User: What chemical problem does this Trm112 family protein from Rhodanobacteraceae pose for a nanobody?

Reply: The site is largely loops, mixing hydrophobic side chains with acidic and basic ones. A binder has to cover the greasy parts without burying an unpartnered charge. The structures here are computed rather than measured, and each outcome comes from comparing predicted interfaces.

User: Here is the target: MDQRLLSLLRCPASQAPLRPLRRDELDALNRTIAAGTATLADGQPWRTPLQAALITEDRARVYRIEDGIPVMLADQAIPTIGLDGPGDA

And the starting nanobody, our first baseline: QVQLQESGGGLVQAGGSLRLSCAASGTIDTDYNGGWYRQAPGKQREWVAGIAPGGYTGYADFVKGRFTISRDNAKNTVFLQMNSLKPEDTAVYYCNRRDIFKPPSSYPWGKGTQVTVSS

This is the structural model for those sequences.
Amino acid sequence: MDQRLLSLLRCPASQAPLRPLRRDELDALNRTIAAGTATLADGQPWRTPLQAALITEDRARVYRIEDGIPVMLADQAIPTIGLDGPGDA
Amino acid sequence: QVQLQESGGGLVQAGGSLRLSCAASGTIDTDYNGGWYRQAPGKQREWVAGIAPGGYTGYADFVKGRFTISRDNAKNTVFLQMNSLKPEDTAVYYCNRRDIFKPPSSYPWGKGTQVTVSS
Repeated sequence: MDQRLLSLLRCPASQAPLRPLRRDELDALNRTIAAGTATLADGQPWRTPLQAALITEDRARVYRIEDGIPVMLADQAIPTIGLDGPGDA
Repeated sequence: QVQLQESGGGLVQAGGSLRLSCAASGTIDTDYNGGWYRQAPGKQREWVAGIAPGGYTGYADFVKGRFTISRDNAKNTVFLQMNSLKPEDTAVYYCNRRDIFKPPSSYPWGKGTQVTVSS
């Protein structure tokens, strides 16, 4: 990803700056996706492991990167809130 | 390690309001999600509302328009303002700081606070 292009991207919902997820963050998110507890902002479940993603600097929203292209749509974000549905025990 | 304490529950008539508080002990940390959950007798615990560090909020459909989550970072406290309460809202309410990047065992549940709404 071109670093200049990345520095111009802003969260479509909040205008917050974005950074790439680190490898450890991506691995952790993929475990959450595998557990079936990840949802998109539009309420749809997300079940596909990610190879790359961006996160807002305020850690509110994750945006997927698909075939090298960020999916910069607010309702397609993975919010960091609301991740635990019924019963996590 | 941060410990969370829920408060503000009680008995209220339908149509009434309550404000729940979730106080955290220890070092103030602004880089956390705040969340409210509830569990009625015989049901699974369910997510109610959440707030991200930057103020982004989300709500479960069953509380749409009636509840408001907020946070006061200076007091390390998350609030849930509950208006237009219904008997179906009767449950034990829990707060938690669950994080998509950490296992759930990092954030054990507290005792919660009972909300009872009479008809």

Numbering is sequential along each chain, with no antibody scheme. Edited residues are the binder's, and their partners are the target's.

One mutant has Gly50 to Leu and Ile100 to Arg. Gly50 grazes Ile81, while Ile100, in CDR3, rests on Leu29, Thr80 and Leu83 and makes a backbone hydrogen bond with Thr32. Is binding tightened or loosened?

Reply: Loosened, by the look of the prediction, which finds no reliable pose. Leucine may crowd Ile81, or arginine may bring charge into a greasy patch.

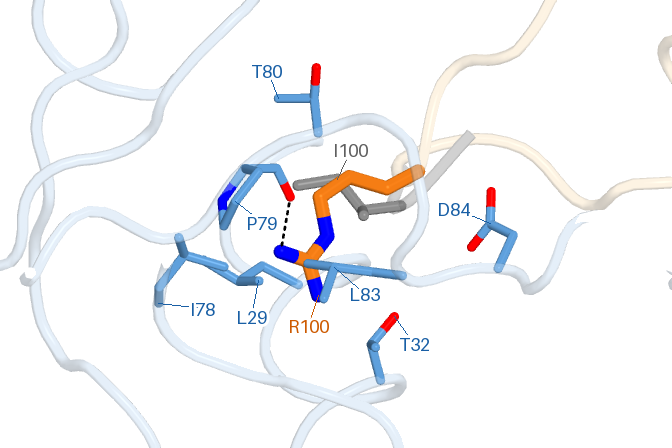
Ile100 to Arg near Leu29, Thr80 and Leu83, with the old side chain gray, the new one orange and target residues blue. Throughout, dashed lines are the polar contacts of just the one model drawn; the text follows the consensus of the predictions, so the two can differ.

User: Gly54, in CDR2, brushes Asp58, and Phe101, in CDR3, nestles against Leu21, Glu25, Ile55 and Arg59. Does the nanobody bind better with Gly54 to Leu and Phe101 to Tyr?

Reply: No, it is predicted to bind worse, with its placement uncertain. The pocket may not accommodate an added hydroxyl, though the leucine could equally be responsible.

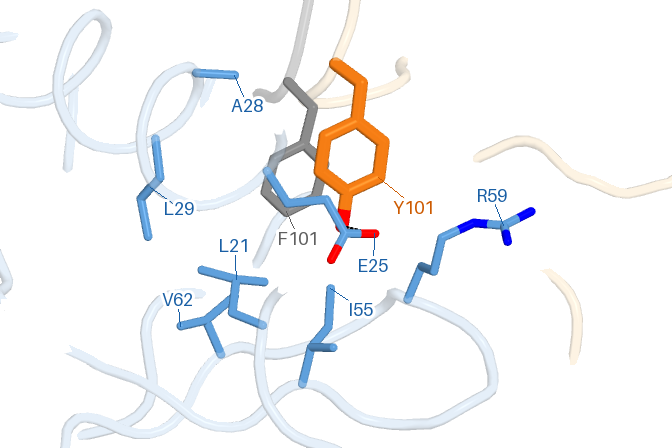
Phe101 to Tyr near the target's Leu21, Glu25, Ile55 and Arg59.

User: Ala52, in CDR2, lies against Ala60. Does Ala52 to Leu, with Ile100 to Asp at the Leu29 and Leu83 patch, reduce the hold?

Reply: Yes, the modelled hold is reduced, and no dependable pose emerges. Both charges have now fared poorly at 100, suggesting a nonpolar preference, but neither was tried alone.

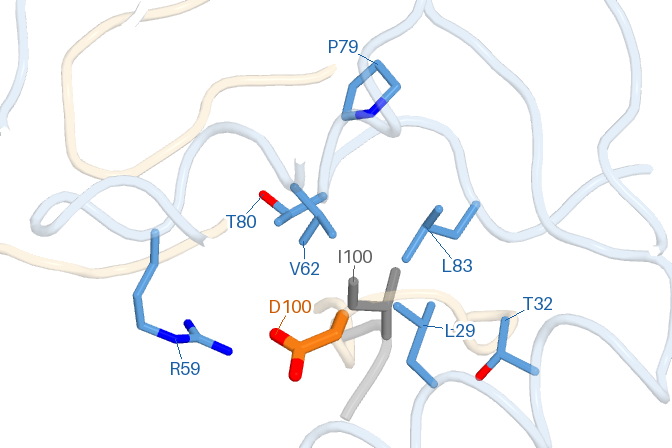
Ile100 to Asp, laid onto the baseline pose, near the target's Leu29, Thr80 and Leu83.

User: Could Ala52 to Thr, beside Ala60, and Phe101 to Arg, in the Leu21 and Ile55 pocket, weaken the interaction?

Reply: Yes, the prediction is weaker, and the docking is unresolved. Arginine may suit neither those hydrophobic walls nor the nearby Arg59, and space at 52 may be tight.

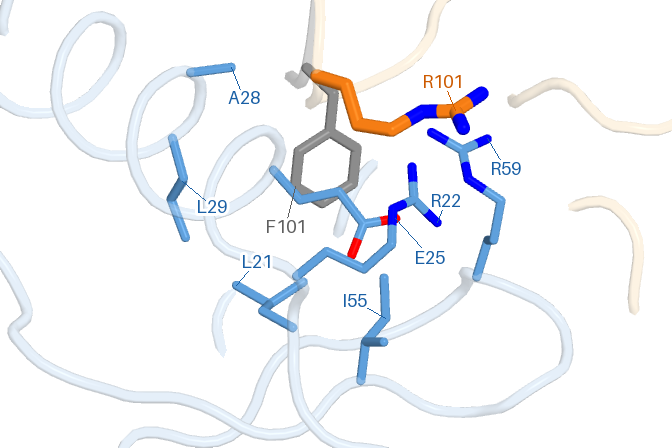
Phe101 to Arg, laid onto the baseline pose, near the target's Leu21, Ile55 and Arg59.

User: Asp31, in CDR1, just reaches Arg59, and Tyr107, in CDR3, has no steady partner. Is Asp31 to Lys with Tyr107 to Trp better, worse or the same?

Reply: Better, as computed, so both edits enter the baseline. Lys31 forms a salt bridge with Glu57, plausibly a benefit of reversing the charge, and Trp107 skims Gly85. The pose shifts: the binder's Pro53 meets Asp58, while Ile100 lets go of Leu29 and Thr32.

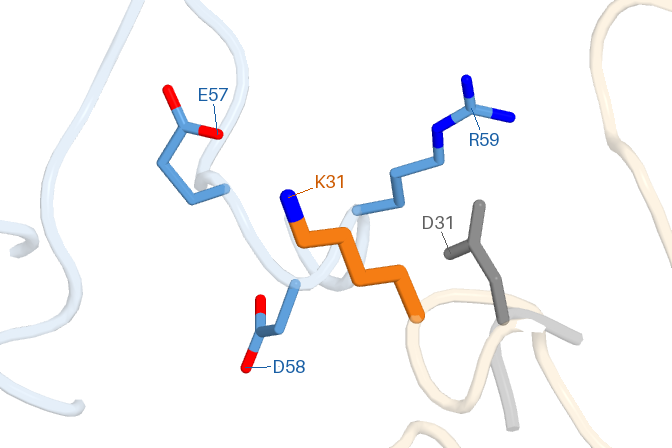
Asp31 to Lys near the target's Glu57, Asp58 and Arg59.

User: Tyr56, in CDR2, lies across Arg61, Pro79 and Ile81, the residue Gly50 grazes. With Gly50 to Tyr and Tyr56 to His, does binding tighten or loosen?

Reply: It loosens greatly in the model, leaving no trustworthy pose. A ring at 50 may not fit, and histidine offers less hydrophobic surface than tyrosine.

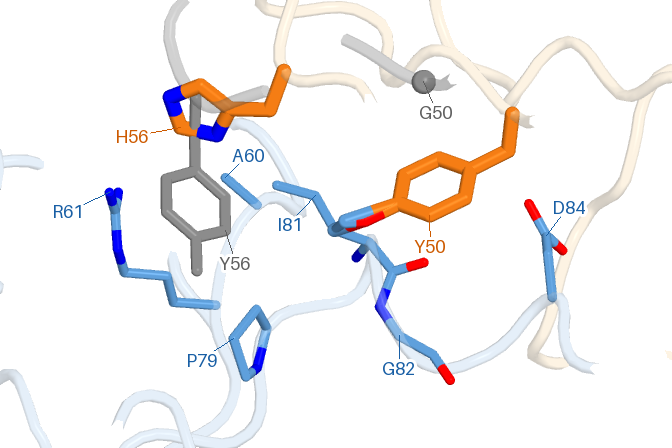
Tyr56 to His and Gly50 to Tyr near the target's Arg61, Pro79 and Ile81.

User: Lys31 pairs with Glu57, and Trp107 skims Gly85. Is binding better with Lys31 to Asn and Trp107 to Tyr?

Reply: No, it is expected to be worse. Asn31 leans on Arg59, Tyr107 finds no steady contact, and the binder's Trp47 and Ala52 leave Ile81. Asn33 gains contacts with Thr80, but these apparently cannot offset the lost salt bridge and packing.

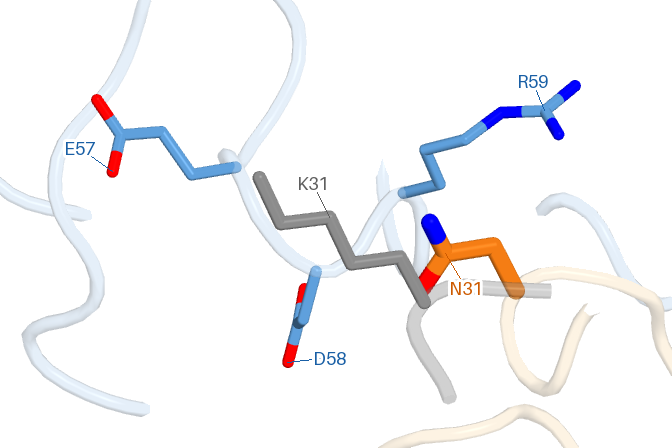
Lys31 to Asn near the target's Glu57 and Arg59.

User: Asn33, in CDR1, hydrogen-bonds to Thr80 and touches Ile81, which Gly58 in CDR2 only brushes. Do Asn33 to Ile, Gly58 to Leu and Tyr56 to Asn, over Arg61, Pro79 and Ile81, reduce the hold?

Reply: Yes, the predicted hold falls sharply, with no settled arrangement. Losing the tyrosine ring is a plausible cause, though the three edits cannot be separated.

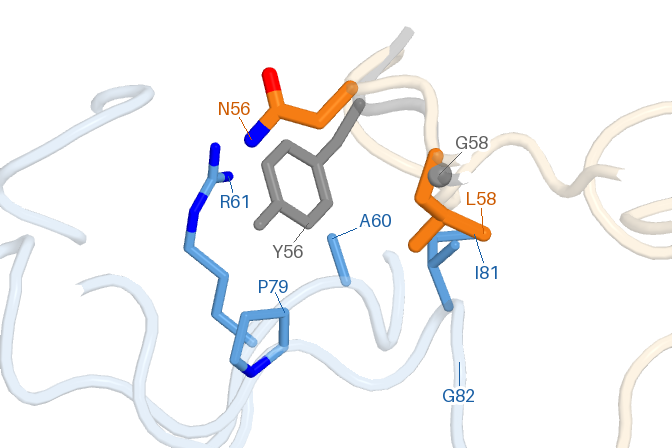
Tyr56 to Asn and Gly58 to Leu, laid onto the baseline pose, near the target's Arg61, Pro79 and Ile81.

User: Could Asn33 to Ile, beside Thr80 and Ile81, with Tyr56 to Ala at that same ring site, weaken the interaction?

Reply: Yes, the model suggests so. Ile33 rests against Thr80 without the hydrogen bond, Ala56 only just reaches Ile81, and Pro53 leaves Asp58. A methyl group probably covers too little of what the ring did.

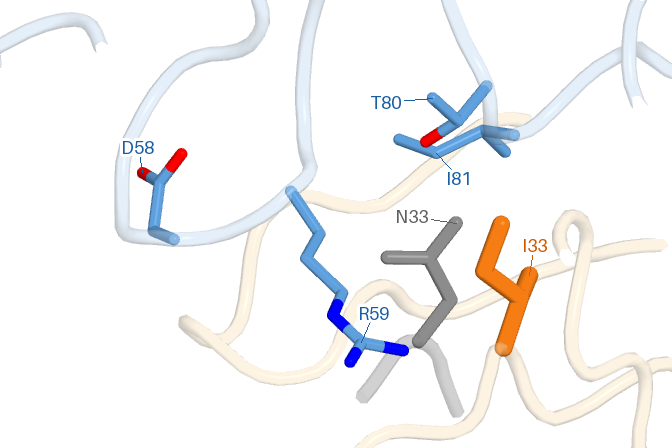
Asn33 to Ile near the target's Thr80 and Ile81.

User: Asp99, in CDR3, makes a salt bridge with Arg59, as Lys31 does with Glu57. How does Lys31 to Asn, Asp99 to Asn and Tyr56 to Ser, over Pro79 and Ile81, compare with the baseline?

Reply: Worse, by prediction. In a shifted pose, Asn31 lies against Arg59, Asn99 hardly reaches it, and Ser56 hydrogen-bonds to Asp58. That bond seems poor compensation for two salt bridges and the ring's packing.

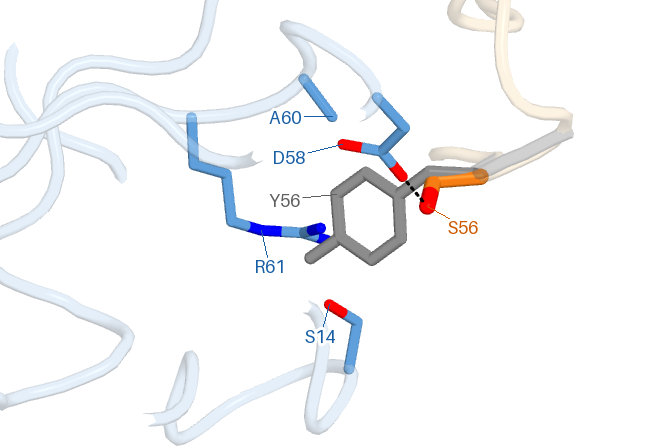
Tyr56 to Ser, with the old binder laid onto the new pose, near the target's Asp58, Ala60 and Arg61.

User: Asn33 bonds to Thr80, and Gly58 brushes Ile81. Do Asn33 to Tyr and Gly58 to Leu tighten or loosen binding?

Reply: They appear to loosen it, and the model cannot place the binder with confidence. Tyrosine may be too bulky at 33, but that is only an inference.

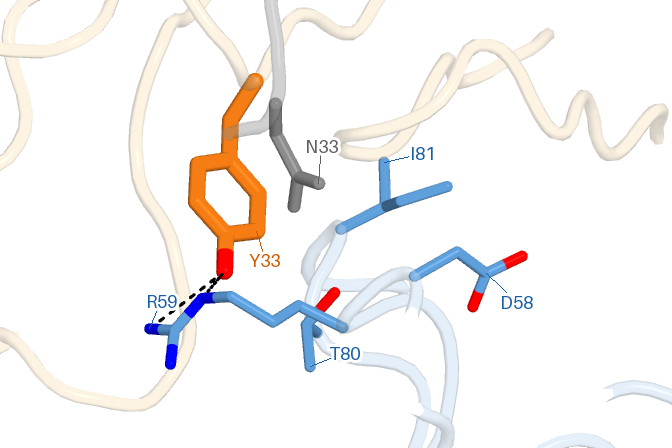
Asn33 to Tyr near the target's Arg59, Thr80 and Ile81.

User: Gly50 and Gly58 both lightly touch Ile81. Does the nanobody bind better with Gly50 to Phe and Gly58 to Asn?

Reply: No, far worse as computed, with no credible pose. Every mutant with a large residue at 50 has lost ground, so glycine may leave room that Ile81 needs.

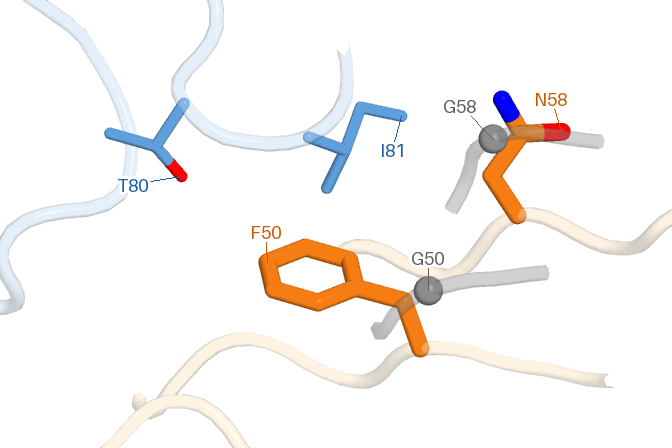
Gly50 to Phe and Gly58 to Asn near the target's Thr80 and Ile81.

User: Does Lys31 to Ser, at the Glu57 salt bridge, with Tyr56 to Ala, over Arg61, Pro79 and Ile81, reduce the hold?

Reply: Yes, the expected hold is reduced. The pose moves, Ser31 hydrogen-bonds to Arg59, Ala56 merely grazes Ile81, and Trp47 comes off it. The new bonds apparently do not replace the charge pair and aromatic cover.

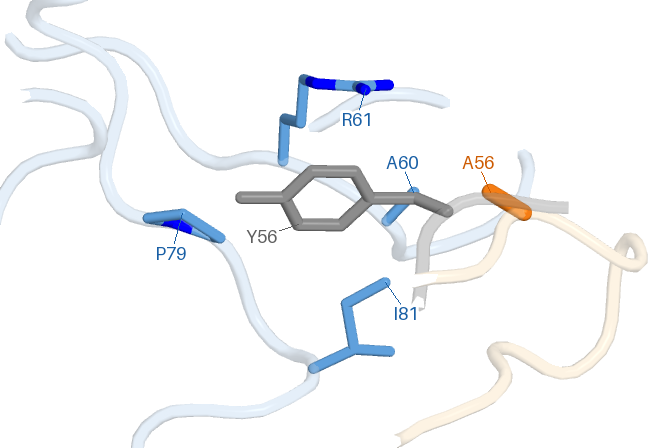
Tyr56 to Ala near the target's Arg61, Pro79 and Ile81.

User: Asn33 and Tyr56 both touch Ile81. Could Asn33 to Tyr with Tyr56 to Ala weaken the interaction?

Reply: Yes, and greatly in the prediction, which leaves the pose undetermined. A ring at 33 does not seem to substitute for one at 56.

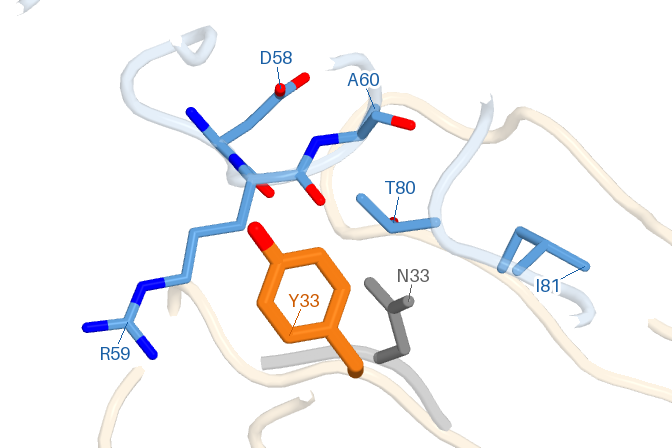
Asn33 to Tyr, laid onto the baseline pose, near the target's Thr80 and Ile81.

User: Pro53, in CDR2, rests on Asp58, and Arg98, in CDR3, hydrogen-bonds to the backbone of Ile81 and Leu83. Is Pro53 to Asp with Arg98 to Gln better, worse or the same?

Reply: Far better, as modelled, and this becomes the baseline. Gln98 bonds to the backbone of Thr80 and Leu83, while Asp53 hardly touches Asp58. Elsewhere Tyr37 bonds to Asp84, Ile100 meets Leu83, Tyr56 trades Pro79 for Ala60, and Asn33 loses its Thr80 bond. A shorter, neutral amide may fit this loop more closely, but the contacts do not explain what Asp53 contributes.

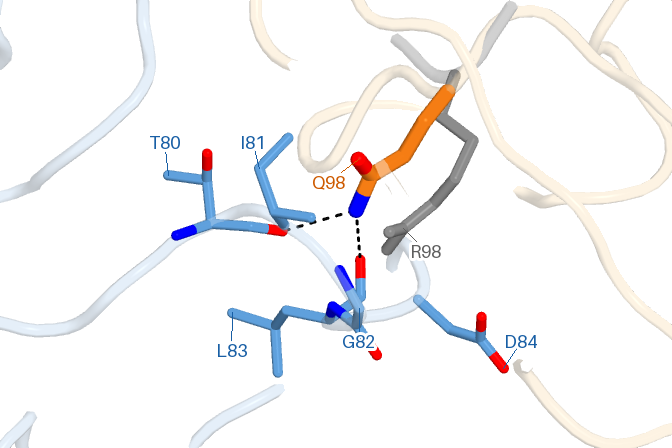
Arg98 to Gln near the target's Thr80, Ile81 and Leu83.

User: Now Asn33 touches Ile81, Tyr56 covers Ala60, Arg61 and Ile81, and Phe101 sits among Leu21, Glu25, Ala28, Ile55 and Arg59. Do Asn33 to Gln, Tyr56 to Trp and Phe101 to Ile tighten or loosen binding?

Reply: Predicted binding loosens greatly, and no convincing pose remains. Shape may matter as well as hydrophobicity, since tryptophan is larger than tyrosine and isoleucine lacks a flat ring.

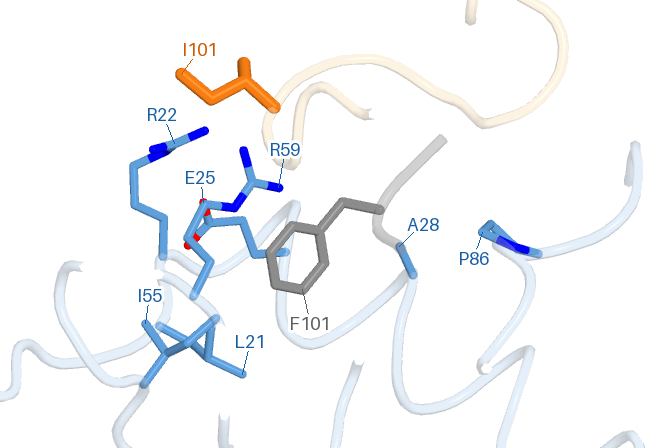
Phe101 to Ile, laid onto the baseline pose, near the target's Leu21, Ile55 and Arg59.

User: Asn33 and Gly58 border Ile81, and Pro104, in CDR3, lies on Asp84 and Gly85. Is binding better with Asn33 to Ile, Gly58 to Leu and Pro104 to Ser?

Reply: Yes, it is predicted to be better, and all three are kept. Ile33 presses on Ile81, Leu58 covers Pro79 and Ile81, Ser104 hydrogen-bonds to Asp88, and Tyr56 regains Pro79. The Tyr37 bond goes, as do the contacts of Ala52 with Ile81 and Ile100 with Leu83. Ile33 and Leu58 appeared earlier in poorer mutants that lacked Tyr56 or carried Tyr33, so their value probably depends on their neighbours.

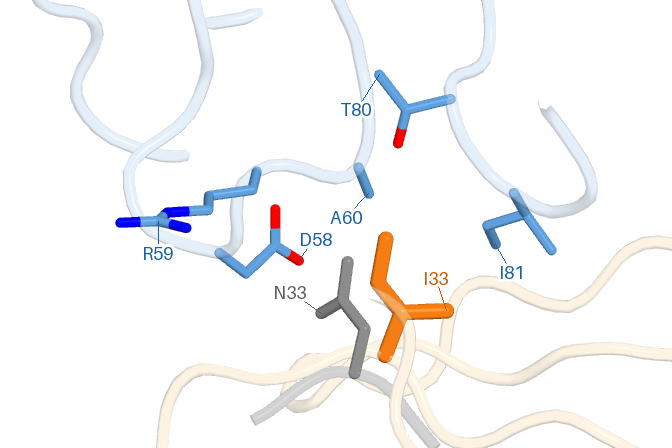
Asn33 to Ile near the target's Thr80 and Ile81.

User: Which design is best overall?

Reply: That last mutant, predicted to bind far better than the start and with a confidently modelled interface: QVQLQESGGGLVQAGGSLRLSCAASGTIDTKYIGGWYRQAPGKQREWVAGIADGGYTLYADFVKGRFTISRDNAKNTVFLQMNSLKPEDTAVYYCNRQDIFKPSSSWPWGKGTQVTVSS

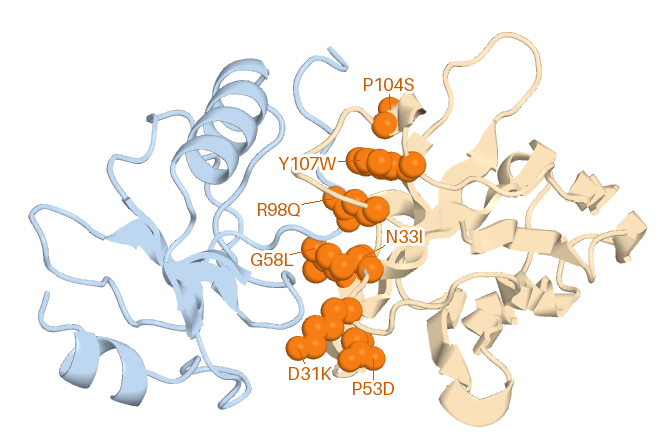
The final complex, with the target pale blue, the binder pale orange and side chains that differ from the start as orange spheres.

User: What does this target want from a binder?

Reply: The predictions favor hydrophobic cover for the target's Pro79 and Ile81, supplied together by the binder's Ile33, Trp47, Tyr56 and Leu58. They also favor Phe101 in the Leu21 and Ile55 pocket, and nonpolar Ile100 against Thr80. Around these sit polar partners: a positive Lys31 for Glu57, a negative Asp99 for Arg59, a neutral Gln98 for the backbone of Thr80, Gly82 and Leu83, and a small Ser104 for Asp88. Trp107 lies over Asp84 and Gly85.

They disfavor mutants with bulk at 50 or 52, tyrosine at 33, charge at 100, or any tested replacement for Tyr56 or Phe101. Because every mutant combines edits, these preferences remain inferences.